# Fitting an Antibody to the Helical Face of Acyl Carrier Protein

A binding site that mixes oily and charged side chains poses an awkward problem: covering the oily ones can also strip water from the charges. The acyl carrier protein of Corynebacterium presents such a surface, largely helical, with aliphatic residues lying beside carboxylates.

The target sequence: MDFNDKAASENAVKTGAEGPNVFASVAKILQDVGGISAEDVTPESRFTEDLAVSSLNYIELIVNAEDAFGVRIEDADAKDLTTVQDLIDFINTNKAD

The starting antibody Fv: VH: EVQLVQSGAEVKKPGSSVKVSCKASGGSSRLYAISWVRQAPGQGLEWMGVIAPLLDIANYAQKFQGRVTITADESTSTAYMELSSLRSEDTAVYYCARVDPKYSLFDYWGQGTLVTVSS VL: NFMLTQPHSVSESPGKTVTISCTRSSGSIRRFAVQWYQQRPGSAPTTVIYENNKRPSGVPDRFSGSIDSSSNSASLTISGLKTEDEADYYCQSIDVSIDHFVFGGGTKLTVL

Each design below made one swap in the parent, meaning the best design up to that point. All structures and binding effects here were predicted by a model, and none was measured. Numbering runs sequentially along each chain rather than by an antibody scheme. Antibody residues carry a VH or VL label, and numbered residues without one belong to the target.

## The CDR3 loops

VH K102T shortened a CDR-H3 lysine that lay against Val63 and formed a salt bridge with Asp67. In the model, the variant behaved as a binder equivalent to the parent and was not kept. Threonine only grazed Glu60 and Val63, which suggests that the salt bridge had contributed little to the predicted binding.

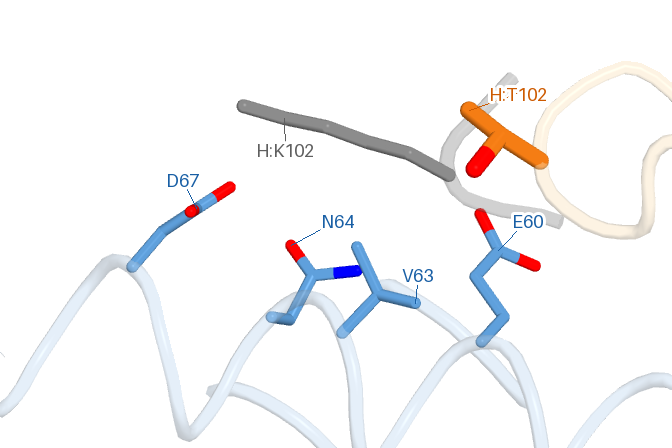
VH K102T, with the old side chain in gray, the new one in orange, and target Glu60, Val63, Asn64 and Asp67 in blue. Each close-up shows one of several predicted models, with close polar atoms joined by dashes; some don't hold up in repeat predictions, and the text doesn't count them.

In CDR-L3, VL V96N put an amide in place of a valine whose backbone hydrogen-bonded to Ser54. The predicted affinity class was unaltered, and the valine stayed. Asparagine bonded to the backbone of Val33, while its own backbone reached Asn57. One polar arrangement had apparently been traded for another of similar worth.

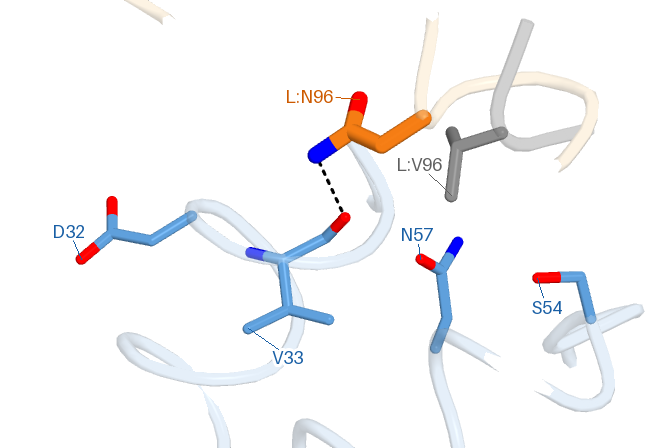
VL V96N beside target Asp32, Val33, Ser54 and Asn57.

VH P101H replaced a CDR-H3 proline resting on Ile59 and Glu60. This variant was predicted to bind on par with the parent, which remained in place. Histidine leaned on Val63 instead, and its ring may have made up for the packing that was lost.

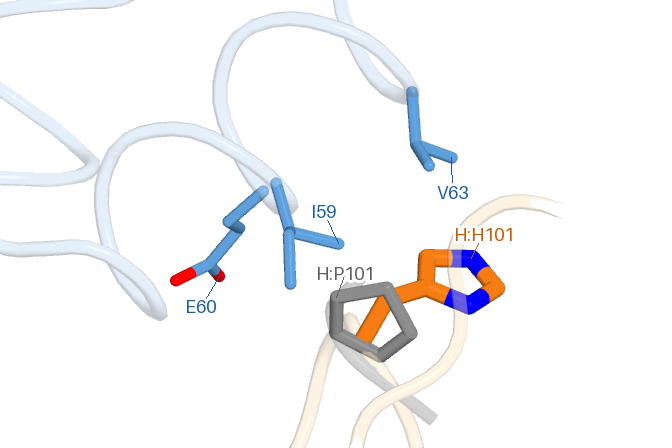
VH P101H with target Ile59, Glu60 and Val63.

VH P101E offered a carboxylate to the same spot over Ile59 and Glu60. It behaved computationally as a compromised binder. No reliable pose emerged, so there were no contacts to inspect, but repulsion from Glu60 is a reasonable guess.

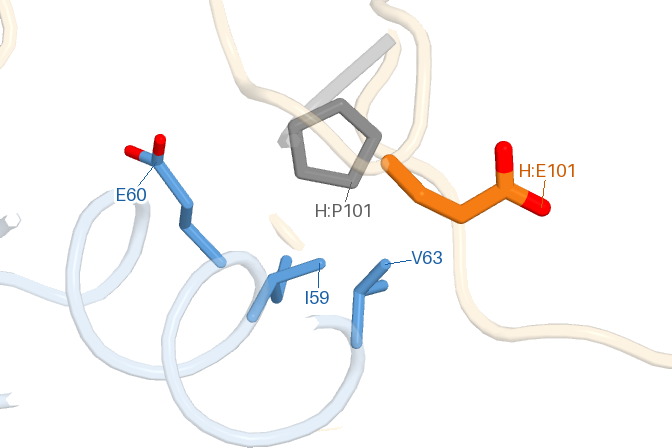
VH P101E near target Ile59, Glu60 and Val63.

## The CDR1 loops and the flanks of the site

VH R30E reversed the charge of a CDR-H1 arginine that paired with Glu66 and lay against the similarly charged Arg72. Predicted affinity fell into the compromised class. The model could not place this variant with confidence. Any attraction to Arg72 was probably outweighed by having an acid face Glu66.

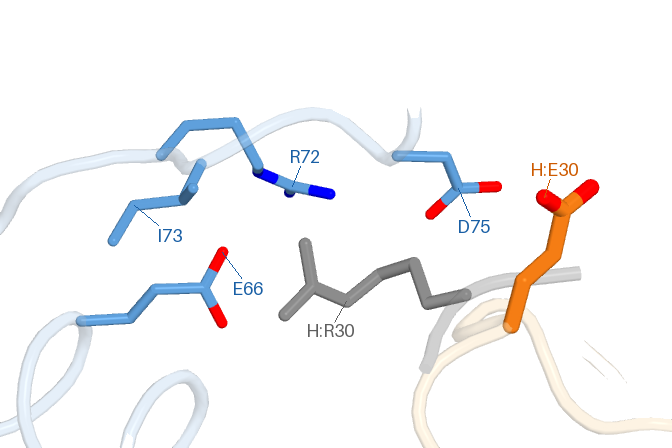
VH R30E among target Glu66, Arg72, Ile73 and Asp75.

VL F32R changed a CDR-L1 phenylalanine that had no consistent contact with the target. The variant was predicted to bind more strongly than the parent, and it was carried forward. Arginine formed a salt bridge with Glu60 and a hydrogen bond to the backbone of Val33, plausibly putting an idle position to work.

Other contacts moved too. VL Arg31 reached the backbone of Gln31, the backbone of VH Ile57 bonded to Ser55, and VH Pro101 met Val63, while VL Asp99 let go of Leu56.

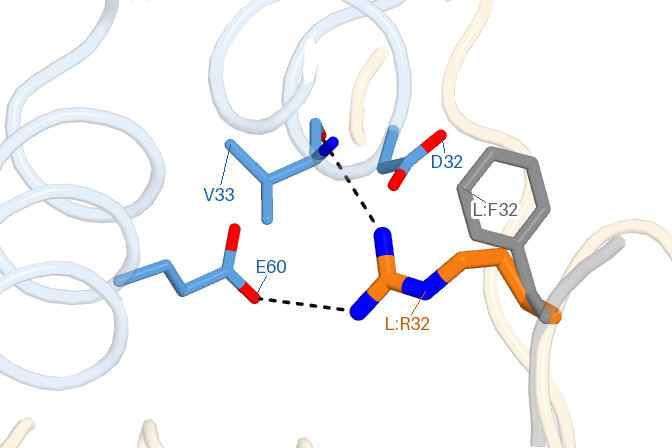
VL F32R with target Asp32, Val33 and Glu60, the old binder laid onto the new pose.

VH R30Y put an aromatic ring in place of the arginine that bridged to Glu66 near Arg72. In the model, it behaved as a severely compromised binder. No trustworthy pose was found. Tyrosine offers bulk and a hydroxyl, but these evidently could not stand in for a flexible, positively charged side chain.

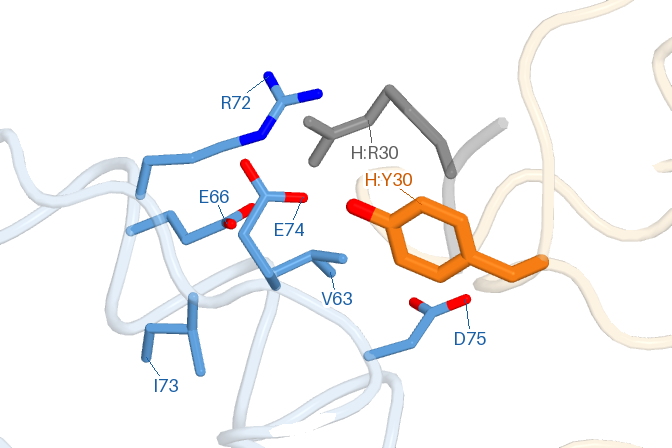
VH R30Y laid onto the earlier design's pose, with target Val63, Glu66, Arg72, Ile73, Glu74 and Asp75.

## Around target Ser55 and Ile59

VH A52V enlarged a CDR-H2 alanine that sat against Ser55 and Ile59. The computed affinity class was improved, making this the new parent. Valine touched the same residues, and VH Leu55 lost its contact with Tyr58. The contacts alone do not explain the gain, though the added methyl groups may have filled the space more snugly.

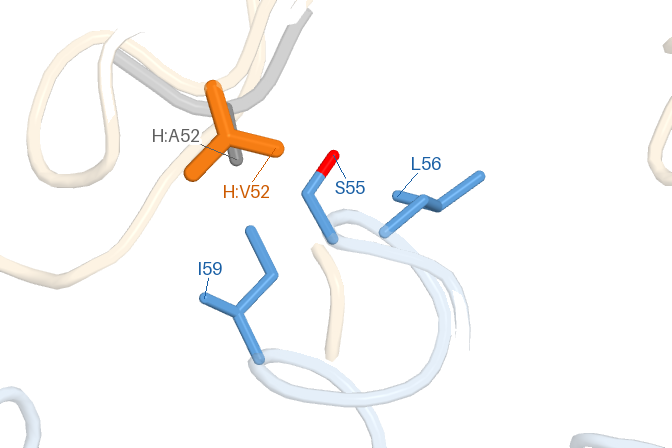
VH A52V against target Ser55, Leu56 and Ile59.

In CDR-H1, VH Y32P replaced a tyrosine that only brushed Ile59. This variant was expected to bind far more weakly than the parent. Its pose was uncertain, and so light a contact hardly accounts for the drop. Proline restricts the backbone and lacks an amide hydrogen, so it may have distorted the loop carrying VH Arg30 and VH Leu31.

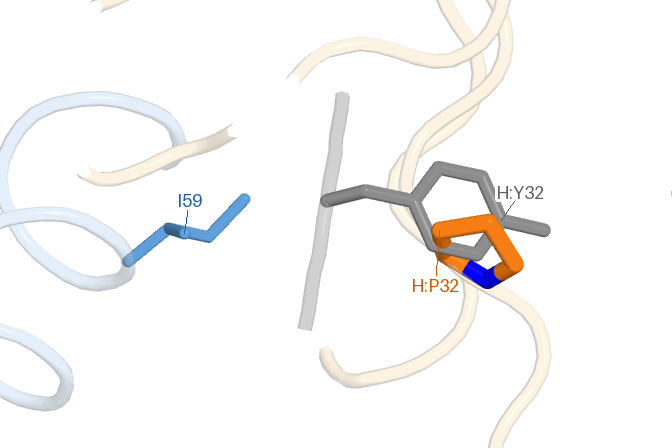
VH Y32P next to target Ile59.

VH V52I added one carbon to the valine nestled against Ser55 and Ile59. The modelled variant behaved as a badly compromised binder. Isoleucine kept both contacts and reached Leu56, and VH Leu55 met Ile59. However, VH Leu54 left Lys79, and VL Arg31 lost its bonds to the backbones of Gln31 and Asp32. The larger side chain may have acted as a wedge, gaining contact locally while loosening the edges.

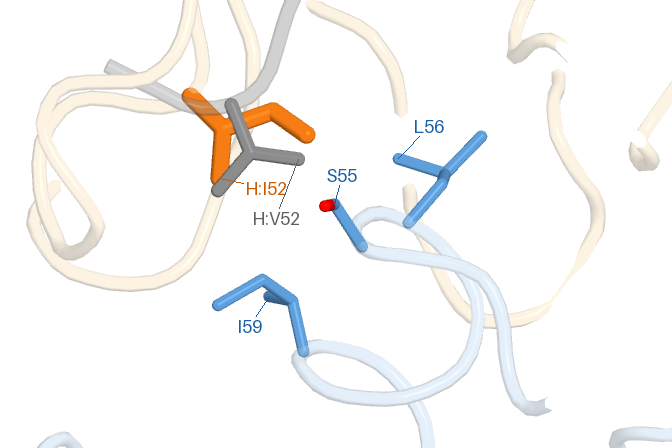
VH V52I with target Ser55, Leu56 and Ile59.

Farther along CDR-H2, VH I57S exchanged an isoleucine lying on Ser55 for a small polar residue. Predicted affinity moved into the improved class, and the swap was kept. The new serine hydrogen-bonded to Ser55, whose hydroxyl was probably better served by a polar partner than by hydrocarbon.

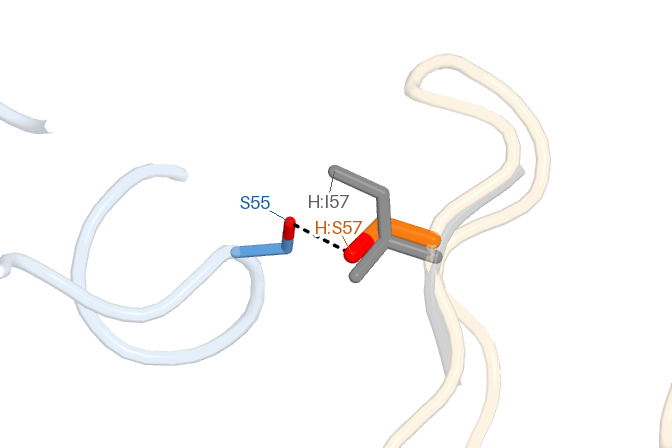
VH I57S beside target Ser55.

## CDR-H3 and the VL side of the interface

VH K102P put proline in place of the lysine that now lay along Asp67 and paired with its charge. The variant was expected to show much weaker binding than the parent. Proline scarcely reached Glu60, and the whole pose shifted. VL Asp99 regained Leu56, but VH Leu31 left Val63, and Glu60 lost both its hydrogen bond from VH Ser104 and its salt bridge with VL Arg32. Since threonine had been tolerated here in an earlier parent, a reshaped loop is a likelier cause than the missing charge.

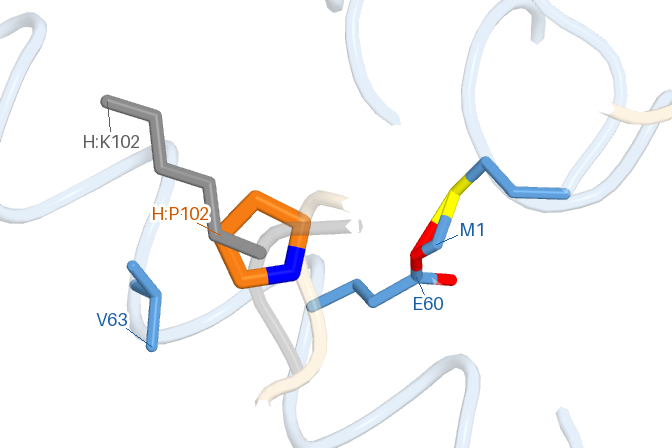
VH K102P with target Met1, Glu60 and Val63, the old binder laid onto the new pose.

VL D99K reversed the charge of a CDR-L3 aspartate that hydrogen-bonded to Ser54. It behaved as an improved binder in the model and became the parent. Lysine rested against Ser54 without that bond, while VL Val96 settled onto Gly34 and the backbone of VH Ser57 bonded to Ser55. No new salt bridge appeared, so the benefit may have come from a better overall charge match with this acidic target.

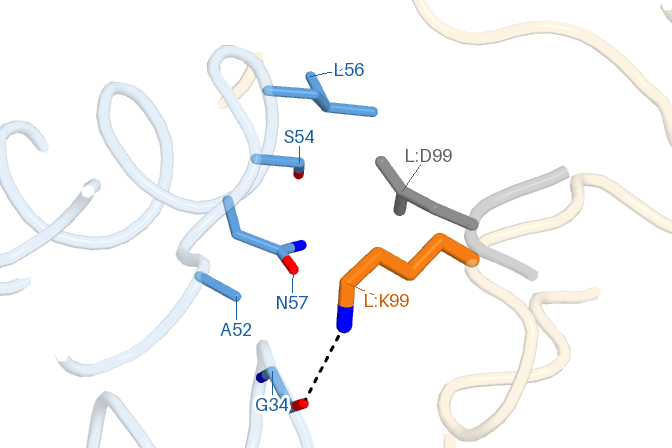
VL D99K among target Gly34, Ala52, Ser54, Leu56 and Asn57.

VL R31Y replaced a CDR-L1 arginine that lay on Asp32 and hydrogen-bonded to the backbones of Gln31 and Asp32. The predicted affinity class was compromised. Tyrosine found no lasting partner, and VL Val96 came away from Gly34. Arginine can donate hydrogen bonds to several backbone carbonyls at once, something a stiff phenol probably could not reproduce.

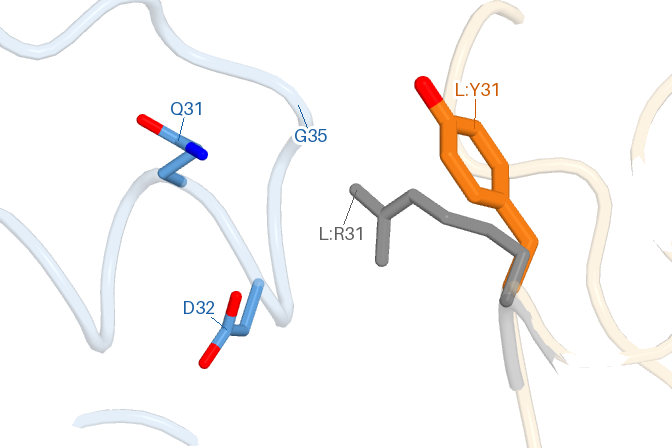
VL R31Y near target Gln31, Asp32 and Gly35.

## Along the target's central helix

VH R30N shortened the CDR-H1 arginine, which in this parent bridged to both Glu66 and Asp75, bonded to the backbone of Ile73 and lay against Arg72. The variant was predicted to bind more weakly than the parent. Asparagine touched and hydrogen-bonded to Asp75 alone, and VH Leu31 lost Ile62. As with glutamate and tyrosine, the likely shortfall was the loss of a long-reaching positive charge.

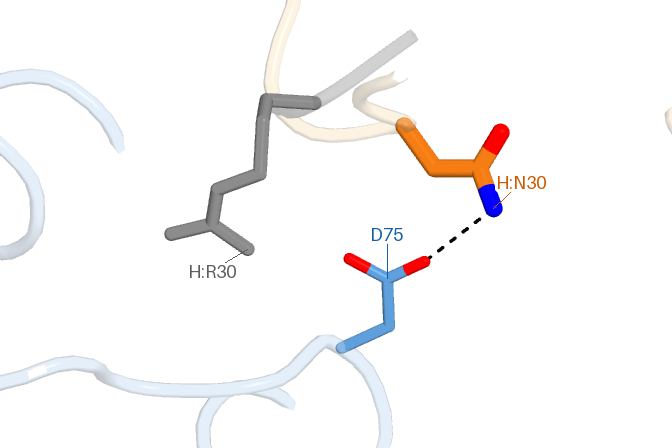
VH R30N with target Asp75, the old binder laid onto the new pose.

VH P101S placed serine where the CDR-H3 proline now covered Ile59, Glu60 and Val63. It behaved as a severely compromised binder in the prediction. Serine held only Ile59, and although VH Lys102 picked up Val63, VH Val52 lost a contact with Leu56. Histidine had been tolerated in the starting design, so serine may have offered too little packing surface, perhaps while also loosening the loop.

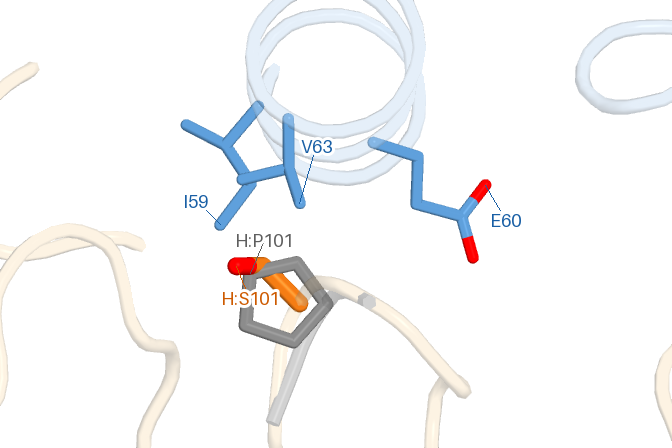
VH P101S against target Ile59, Glu60 and Val63.

## The whole interface

The best design combined VH A52V/I57S with VL F32R/D99K, and its predicted binding ranked far above that of the start.

Its sequence: VH: EVQLVQSGAEVKKPGSSVKVSCKASGGSSRLYAISWVRQAPGQGLEWMGVIVPLLDSANYAQKFQGRVTITADESTSTAYMELSSLRSEDTAVYYCARVDPKYSLFDYWGQGTLVTVSS VL: NFMLTQPHSVSESPGKTVTISCTRSSGSIRRRAVQWYQQRPGSAPTTVIYENNKRPSGVPDRFSGSIDSSSNSASLTISGLKTEDEADYYCQSIDVSIKHFVFGGGTKLTVL

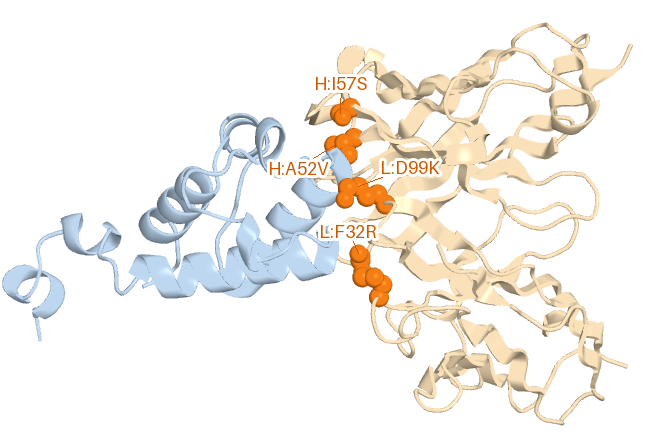
The final complex, with the target in pale blue, the binder in pale orange, and the side chains of VH A52V/I57S and VL F32R/D99K as orange spheres.

At the center, the predictions favored closely fitted nonpolar side chains. VH Leu31, VH Val52 and VH Pro101 surrounded Ile59, with VL Phe101 on Leu56, VH Leu55 on Tyr58, and VH Leu54 farther out on Asp75 and Lys79. Those leucines and the phenylalanine were never varied, so their value is inferred from contacts alone. Size mattered at VH 52, where valine beat both alanine and isoleucine, while VH 101 did best with a ring, either proline or histidine.

Around that center, the predictions favored positive charge and well-placed hydrogen bonds: arginine at VH 30 for Glu66 and Asp75, at VL 32 for Glu60, and at VL 31 for the backbones of Gln31 and Asp32. Lysine was preferred to aspartate at VL 99, and serine to isoleucine at VH 57, opposite Ser55. Not every salt bridge counted equally, since the one from VH Lys102 appeared dispensable in the starting design.

The swaps to avoid, by these predictions, were acids at VH 30 or VH 101, neutral replacements for VH Arg30 or VL Arg31, a small polar residue at VH 101, bulk beyond valine at VH 52, and new prolines at VH 32 or VH 102.